A nanobody and its mutants against a Bacillaceae cofactor biosynthesis protein

The starting design is a nanobody that sets its CDR2 and CDR3 loops against helices of the target, while the target's C-terminal tail runs past CDR2 and along the framework. The target is a dinitrogenase iron-molybdenum cofactor biosynthesis domain-containing protein from Bacillaceae.

Target sequence: MIIAMVLGEKETIVPIIEGKVIRLYDVKSGDVQDFENPALKVDTGKRGAVIKWLNERGVHILCSPPSMLCELSYETAKQANFRYYRVQKNTPFFSVKQELASNQLELTEALPKNEIEPSLIPKVSK

Starting nanobody: QWQLVESGGGLVQAGGSLRLSCTASGFTFSKLIMGWYRQTAGNEREWVAAINKHDRTAYADSVKGRFTISRDNAKNTVYLQMNSLKPEDTAVYYCAAVGLSPSNPFEIEVYWGQGTPVTVSS

In silico complex, binder last:
Amino acid sequence: MIIAMVLGEKETIVPIIEGKVIRLYDVKSGDVQDFENPALKVDTGKRGAVIKWLNERGVHILCSPPSMLCELSYETAKQANFRYYRVQKNTPFFSVKQELASNQLELTEALPKNEIEPSLIPKVSK
Amino acid sequence: QWQLVESGGGLVQAGGSLRLSCTASGFTFSKLIMGWYRQTAGNEREWVAAINKHDRTAYADSVKGRFTISRDNAKNTVYLQMNSLKPEDTAVYYCAAVGLSPSNPFEIEVYWGQGTPVTVSS
Repeated sequence: MIIAMVLGEKETIVPIIEGKVIRLYDVKSGDVQDFENPALKVDTGKRGAVIKWLNERGVHILCSPPSMLCELSYETAKQANFRYYRVQKNTPFFSVKQELASNQLELTEALPKNEIEPSLIPKVSK
Repeated sequence: QWQLVESGGGLVQAGGSLRLSCTASGFTFSKLIMGWYRQTAGNEREWVAAINKHDRTAYADSVKGRFTISRDNAKNTVYLQMNSLKPEDTAVYYCAAVGLSPSNPFEIEVYWGQGTPVTVSS
């Protein structure tokens, strides 16, 4: 089972648009792989770009603080059958590992509406 | 098979009002983000207003307080109420719909109407 997350300072879990690193955590082996956050490579559709990047790698579990996804990227993730471990913003990765090991986190198929950012029309070029 | 059809444009004097309508067919309308853009000759298309599937709205600064976007999902229609019109509002107004591609959910599709001209005279 591989869980994706975006990291801020001191390896804390942050929303997609707030971190420079995306981490893939293999729960079985304990291994981590860190990559530059794909959102840094695009000007628009940052959250959707991360969902696409994860799907291309067969990763469909996301460690999700509030504001991780917006309405459009959440819909994309639903259609790709993403599931979530919900955490608070700035939760240390170490704490997530301990909570997973002790079965303190629940894997869900849905996020609360108040944790999803509104989407409005993206910037349109000519 | 899809269609966006704007109506309600025309000639109006400064200070006047117009209501634009855009009727959608061939979509699951309630899932779309709807918006209005405008374009003058030789310029890029400018965003004016948007309304998402939960009725949250946003406006360009140049129209805030004068324009109101709304939607009626039962009629598959989005509206732009334009009040206190200025000559600077003269443009072709385009309805836009934004949603996920039906064939690829990793792609966002933007669908455009044909445009309805608005002329505001002094």

Numbering is sequential along each chain, with no antibody scheme. In CDR3, Phe106 rests against the target's Ile51, Lys52, Asn55, Thr76 and Ala80, and Ile108 meets its Leu72. In CDR2, Asn52 hydrogen-bonds to the target's Glu71. All structures and outcomes here come from comparing computed models, not from measurement. Each mutant is made from, and judged against, the best design so far, called the parent.

Do tyrosine in place of Phe106 and methionine in place of Ile108 make the nanobody a weaker binder? Yes, it is predicted to be far weaker. The mutant cannot be placed reliably on the target, so there are no new contacts to explain the loss or to divide it between these CDR3 edits. The starting design remains the parent.

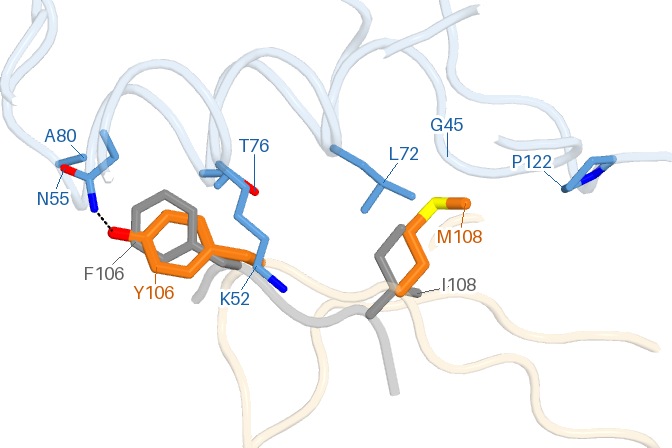
Tyrosine in place of Phe106 and methionine in place of Ile108, with old side chains gray, new ones orange, and target residues, including Lys52, Asn55 and Leu72, blue. Throughout, dashed lines are the polar contacts of just the one model drawn; the discussion ignores those that don't recur across predictions.

Could isoleucine in place of Lys53 and phenylalanine in place of His54 boost binding? Yes, a large boost is predicted. The old CDR2 residues only graze the target. Both new ones lie against its Glu71 and hydrogen-bond to it through their backbones, and the phenylalanine also reaches its Lys113 and Ile116. In CDR1, Lys31 gains a salt bridge to the target's Glu75. Glutamate and lysine have nonpolar stems beneath their charges, which may be why hydrophobic side chains settle here. This mutant becomes the parent.

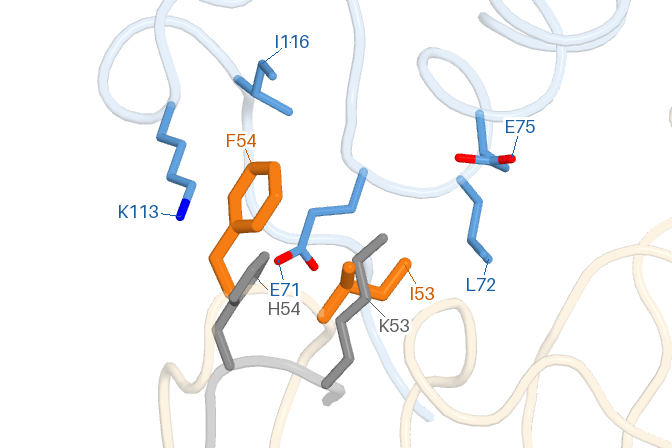
Isoleucine in place of Lys53 and phenylalanine in place of His54, with the target's Glu71, Glu75, Lys113 and Ile116.

Might glutamine in place of Asn52 and leucine in place of Pro105 make the nanobody bind more poorly? No, it is expected to bind much better. In CDR2, the longer Gln52 keeps the parent's contact with the target's Glu71 and hydrogen bond to its Ser119 backbone, and adds its Pro118. In CDR3, Leu105 retains a backbone hydrogen bond to the target's Thr76 and now packs against that residue as well as Gln79. Framework Arg45 also gains a backbone bond to the target's Ser125. Extra reach may help at either position, and both edits pass into the new parent.

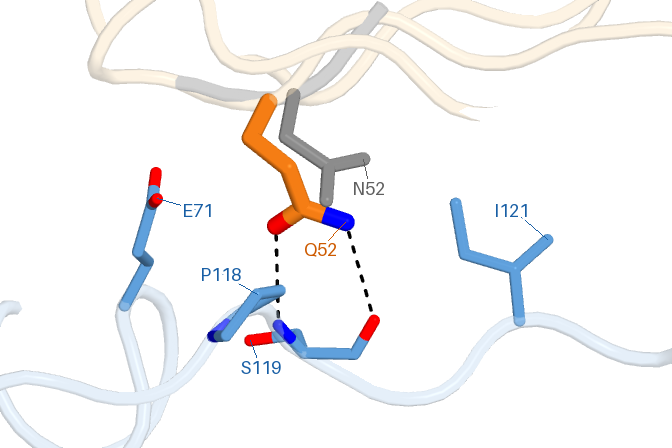
Glutamine in place of Asn52, with the target's Glu71, Pro118, Ser119 and Ile121.

With tryptophan in place of Phe54 and glutamine in place of Phe106, is the mutant stronger or weaker than the parent? Much weaker, by prediction. Trp54 touches the same target residues as Phe54 now does: Glu71, Tyr74, Lys113 and Ile116. Gln106, however, trades a ring's broad packing for a hydrogen bond to the target's Asn55, and neighbouring Leu105 loses hold of the target's Thr76. The contacts point toward CDR3, though neither edit is tested alone.

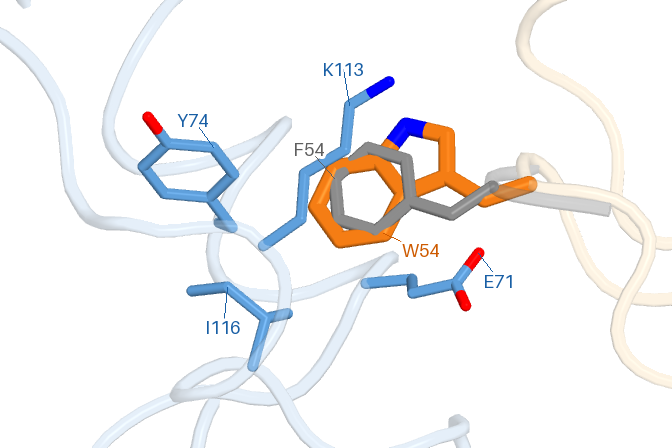
Tryptophan in place of Phe54, with the target's Glu71, Tyr74, Lys113 and Ile116.

What happens to binding with arginine in place of Gln52 and phenylalanine in place of Arg56? Modelled binding is greatly impaired. The parent's Arg56 forms a salt bridge with the target's Glu71, hydrogen-bonds to its Ile116 backbone and leans on its Pro118, whereas Phe56 finds no lasting contact. Arg52 makes its own bridge to that glutamate, but this apparently cannot compensate, and the framework loses backbone bonds to the target's tail.

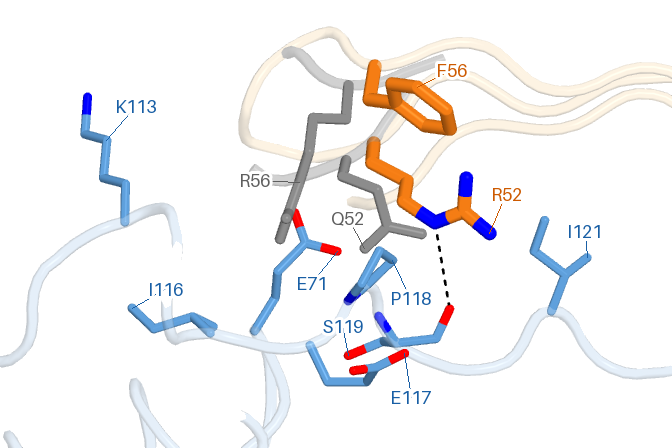
Arginine in place of Gln52 and phenylalanine in place of Arg56, with the target's Glu71, Ile116, Pro118 and Ser119.

Are histidine in place of Phe54 and tyrosine in place of Ile108 likely to make the nanobody stickier? No, it is predicted to be less sticky. His54 adds a hydrogen bond to the target's Glu71 but loses its Ile116. Tyr108 stays on the target's Leu72 and bonds to its Ser73 backbone. Polar groups must shed water to pair up, so the new bonds may be worth less than the lost nonpolar contact.

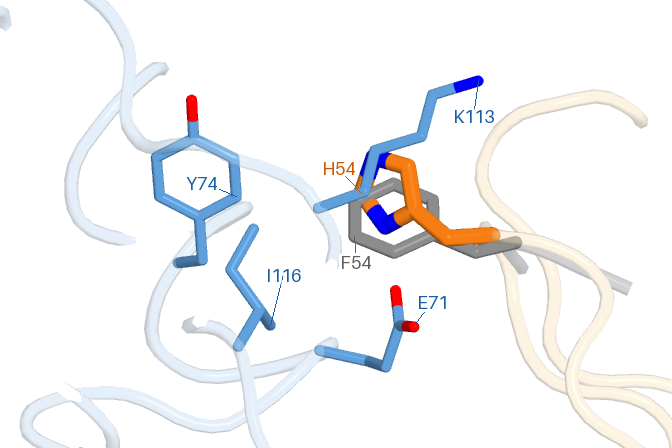
Histidine in place of Phe54, with the target's Glu71, Tyr74, Lys113 and Ile116.

Would glutamine in place of Gly99 and valine in place of Phe106 weaken the binder? Yes, its computed binding is weaker. Binder position 99 only brushes the target's Leu72 either way. Val106 leaves the phenylalanine's patch for the target's Val42 and Ala49, while the binder's Leu100 loses the target's Glu75 and Thr76. This suggests that CDR3 sits differently without its ring.

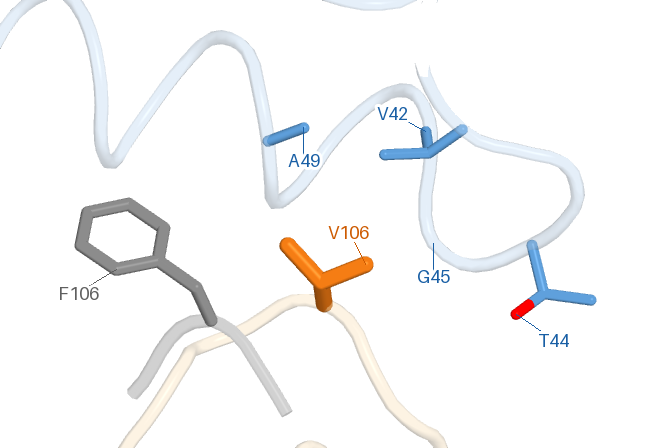
Valine in place of Phe106, with the parent laid onto the new pose, beside the target's Val42, Thr44, Gly45 and Ala49.

Could tyrosine in place of both Phe54 and Leu100 strengthen binding? No, predicted binding falls. Tyr54 keeps the ring's packing and adds hydrogen bonds to the target's Glu75 and Lys113. In CDR3, Tyr100 holds the target's Thr76 but exchanges its Glu75 for Leu72, and the binder's Lys31 also stops packing on that glutamate. The lost packing may outweigh the added bonds.

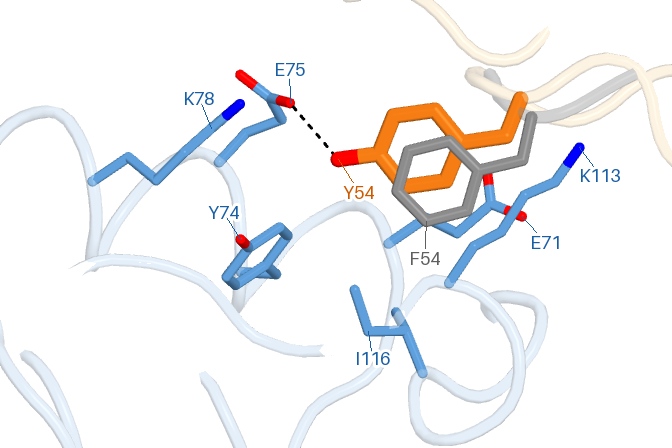
Tyrosine in place of Phe54, with the target's Glu71, Tyr74, Glu75 and Lys113.

Might a mutant with tyrosine in place of Phe54 and phenylalanine in place of Ile108 bind more poorly? Yes, poorer binding is expected. Tyr54 keeps the parent's partners and Phe108 still meets the target's Leu72, so the edited sites explain little. Elsewhere, the binder's Lys31 loses its salt bridge and its Leu105 no longer packs against the target's Thr76, perhaps because the added bulk shifts the fit.

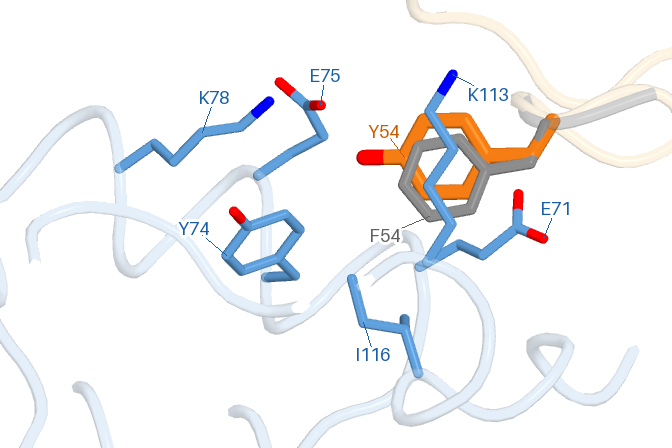
Tyrosine in place of Phe54, beside the target's Glu71, Tyr74, Lys78 and Ile116.

Is the nanobody stronger or weaker with proline in place of Ile33 and histidine in place of Phe106? Far weaker in the prediction. In CDR1, Pro33 keeps the target's Leu72 and adds its Ile121. The more polar His106 abandons the phenylalanine's site for the target's Val42, Gly45, Gly48 and Ala49, and the binder's Leu100 loses its partners. A displaced CDR3 is a plausible cause, although proline may also strain CDR1.

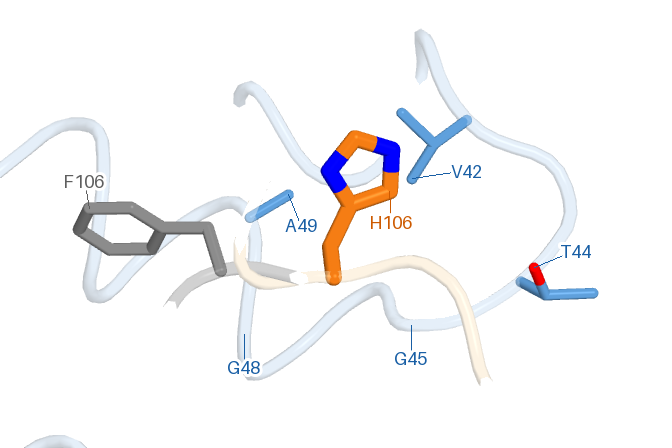
Histidine in place of Phe106, with the parent laid onto the new pose, beside the target's Val42, Gly45, Gly48 and Ala49.

How does binding fare with threonine in place of Ile33 and asparagine in place of Phe106? It is predicted to be severely impaired. Thr33 touches the target's Ile121 instead of its Leu72. Asn106 reaches only the target's Ala49 and Lys52, and the binder's Lys31 and Leu100 both let go of the target's Glu75. These smaller, polar side chains probably cover the helical surface less well.

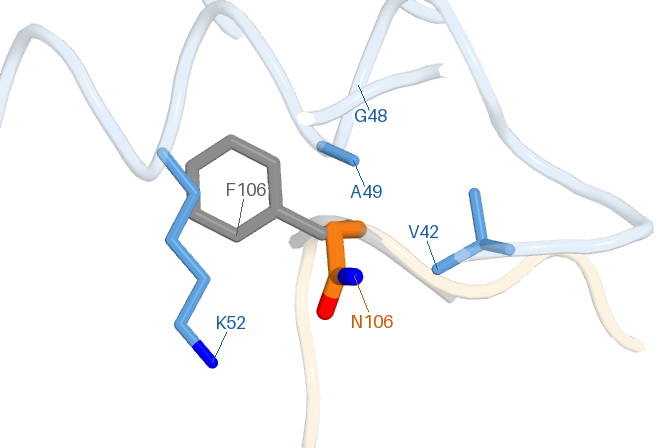
Asparagine in place of Phe106, with the parent laid onto the new pose, beside the target's Val42, Gly48, Ala49 and Lys52.

Is methionine in place of both Phe54 and Arg56 likely to give a stickier binder? No, the model makes it less sticky. Met54 preserves the ring's partners, but Met56 keeps only the target's Pro118. An uncharged side chain cannot replace arginine's salt bridge to the target's Glu71, and the bond to its Ile116 backbone goes too, which may account for the decline.

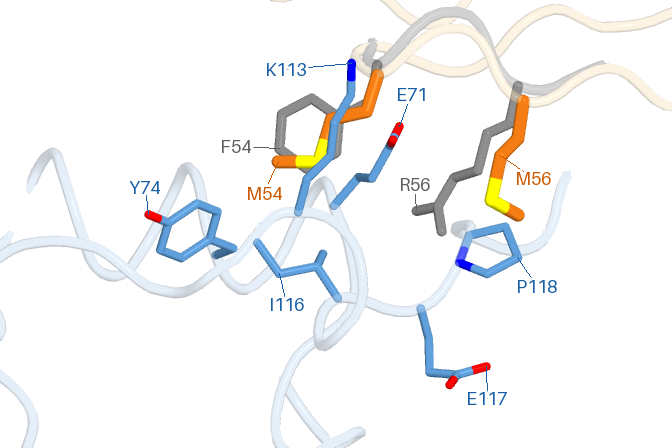
Methionine in place of Phe54 and Arg56, with the target's Glu71, Tyr74, Ile116 and Pro118.

Do serine in place of Ile53 and histidine in place of Phe54 make a weaker binder? Yes, a far weaker one is predicted. Ser53 swaps packing on the target's Glu71 for an extra hydrogen bond. His54 loses its backbone bond to that glutamate and touches only the target's Lys113. With both side chains polar, CDR2 appears to lose its close seating.

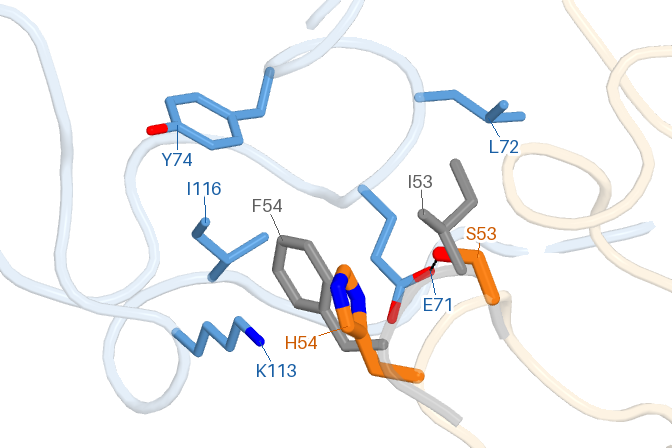
Serine in place of Ile53 and histidine in place of Phe54, with the target's Glu71, Tyr74, Lys113 and Ile116.

Could serine in place of Gln52 and tyrosine in place of Phe54 raise affinity? No, computed affinity drops. Ser52 hydrogen-bonds to the target's Glu71 but seems too short to reach its Pro118 and Ser119 as glutamine does. Tyr54 loses the target's Tyr74, and framework Arg45 parts from the target's Ser125, suggesting that the tail rearranges.

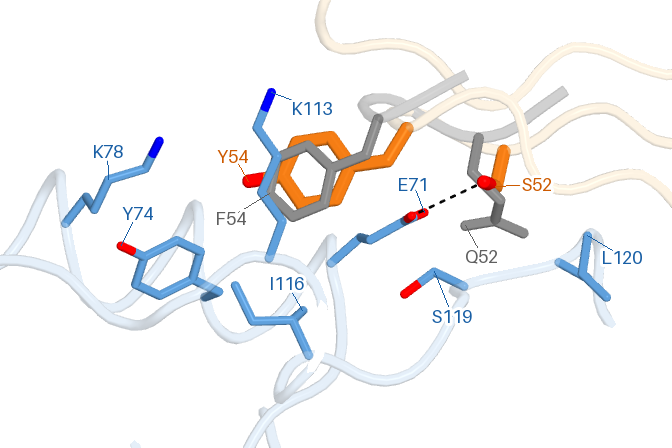
Serine in place of Gln52 and tyrosine in place of Phe54, with the target's Glu71, Tyr74, Lys113 and Ser119.

Should we expect poorer binding from asparagine in place of Gln52 and tyrosine in place of Phe54? Yes, much poorer binding is expected. No dependable arrangement of the complex emerges, so contacts cannot say why. The previous mutant differs only at binder position 52, so alongside Tyr54 asparagine appears to cost more than serine, and length alone is not the explanation.

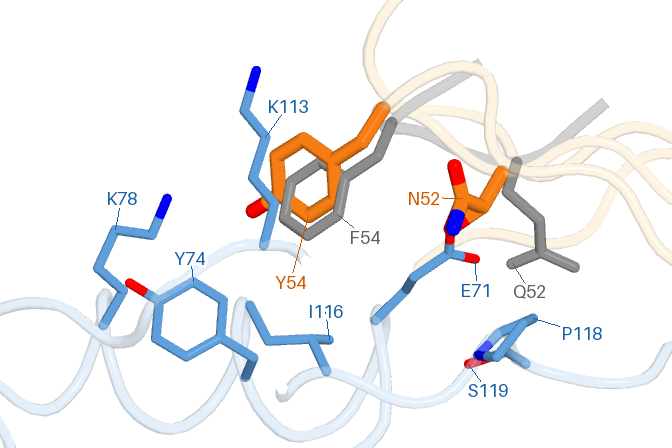
Asparagine in place of Gln52 and tyrosine in place of Phe54, with the target's Glu71, Tyr74, Pro118 and Ser119.

Do tryptophan in place of Leu100 and glutamine in place of Phe106 leave the mutant stronger or weaker than the parent? Weaker, as modelled. Trp100 keeps the target's Thr76 and trades its Glu75 for Gln79. Gln106 retains only the target's Lys52, and the binder's Leu105 again loses the target's Thr76. A large ring elsewhere in CDR3 does not seem to stand in for Phe106.

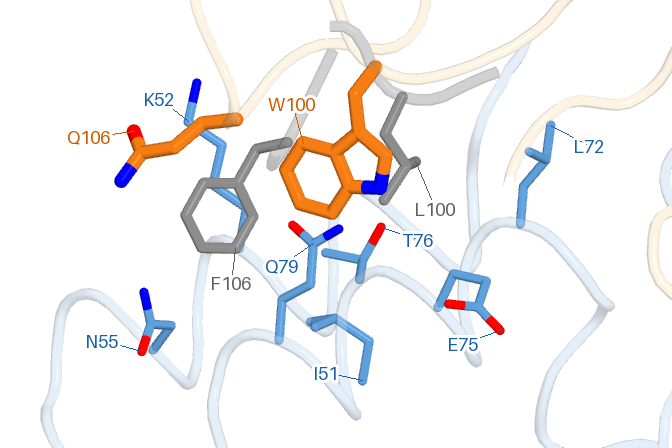
Tryptophan in place of Leu100 and glutamine in place of Phe106, with the target's Lys52, Glu75, Thr76 and Gln79.

What is the effect of glycine in place of Phe54 and tyrosine in place of Phe106? Predicted binding is impaired. Tyr106 keeps the phenylalanine's packing and adds a hydrogen bond to the target's Asn55. Gly54 makes backbone bonds to the target's Glu71 and Lys113 but has no side chain to pack there. That gap is the visible loss, though the tyrosine may contribute.

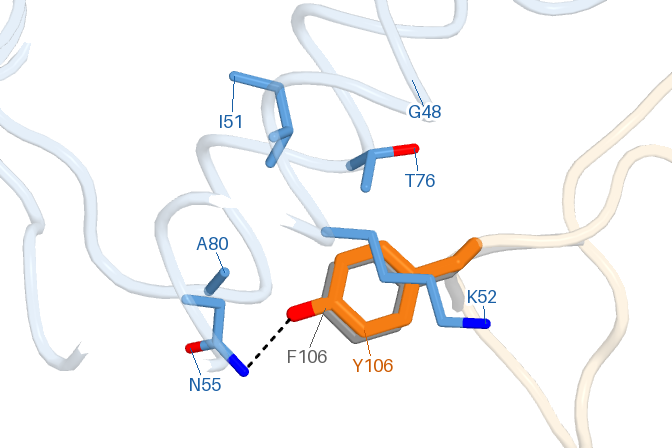
Tyrosine in place of Phe106, with the target's Ile51, Lys52, Asn55 and Thr76.

Are arginine in place of Gln52 and aspartate in place of Phe54 likely to make the binder stickier? No, it is predicted to be far less sticky. Arg52 keeps glutamine's contacts and adds a salt bridge to the target's Glu71. Asp54, however, gives up the ring's packing and brings a negative charge close to that same glutamate, probably repelling it.

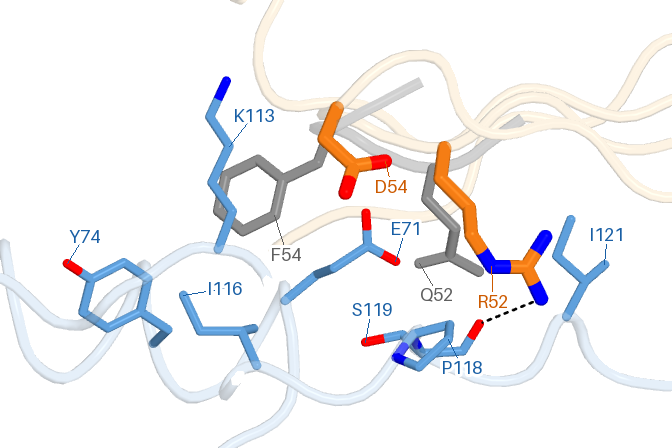
Arginine in place of Gln52 and aspartate in place of Phe54, with the target's Glu71, Lys113, Pro118 and Ser119.

The best design overall is the third mutant, which carries Gln52, Ile53, Phe54 and Leu105. It is predicted to bind far better than the start, and its interface is modelled with confidence.

Final nanobody: QWQLVESGGGLVQAGGSLRLSCTASGFTFSKLIMGWYRQTAGNEREWVAAIQIFDRTAYADSVKGRFTISRDNAKNTVYLQMNSLKPEDTAVYYCAAVGLSPSNLFEIEVYWGQGTPVTVSS

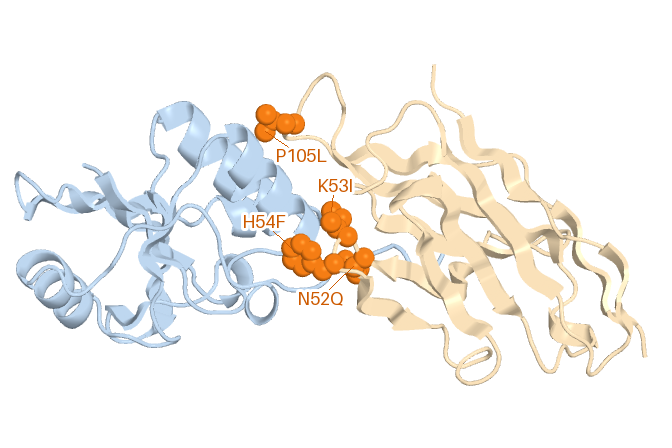
The whole final complex, with the target pale blue, the binder pale orange and the side chains that differ from the start as orange spheres.

Since the edits come in pairs, each position's preference is an inference. The predictions favor a CDR2 that surrounds the target's Glu71: glutamine at 52 reaching to the tail, hydrophobic isoleucine at 53 and phenylalanine at 54 with their backbones bonded to the glutamate, and arginine at 56 pairing with its charge. In CDR3 they favor phenylalanine at 106, against the target's Ile51, Lys52, Asn55 and Thr76, supported by aliphatic side chains at binder positions 100, 105 and 108. CDR1 supplies a positive Lys31 and a nonpolar Ile33, while framework Tyr37, Arg45 and Trp47 bond to the backbone of the target's tail.

The predictions disfavor small or polar replacements for the binder's Phe54 and Phe106, a negative charge beside the target's Glu71, and removal of the binder's Arg56. Even mutants with other aromatic rings at binder positions 54, 100, 106 or 108 fall short, and an extra hydrogen bond is a poor reason to give up packing on this surface.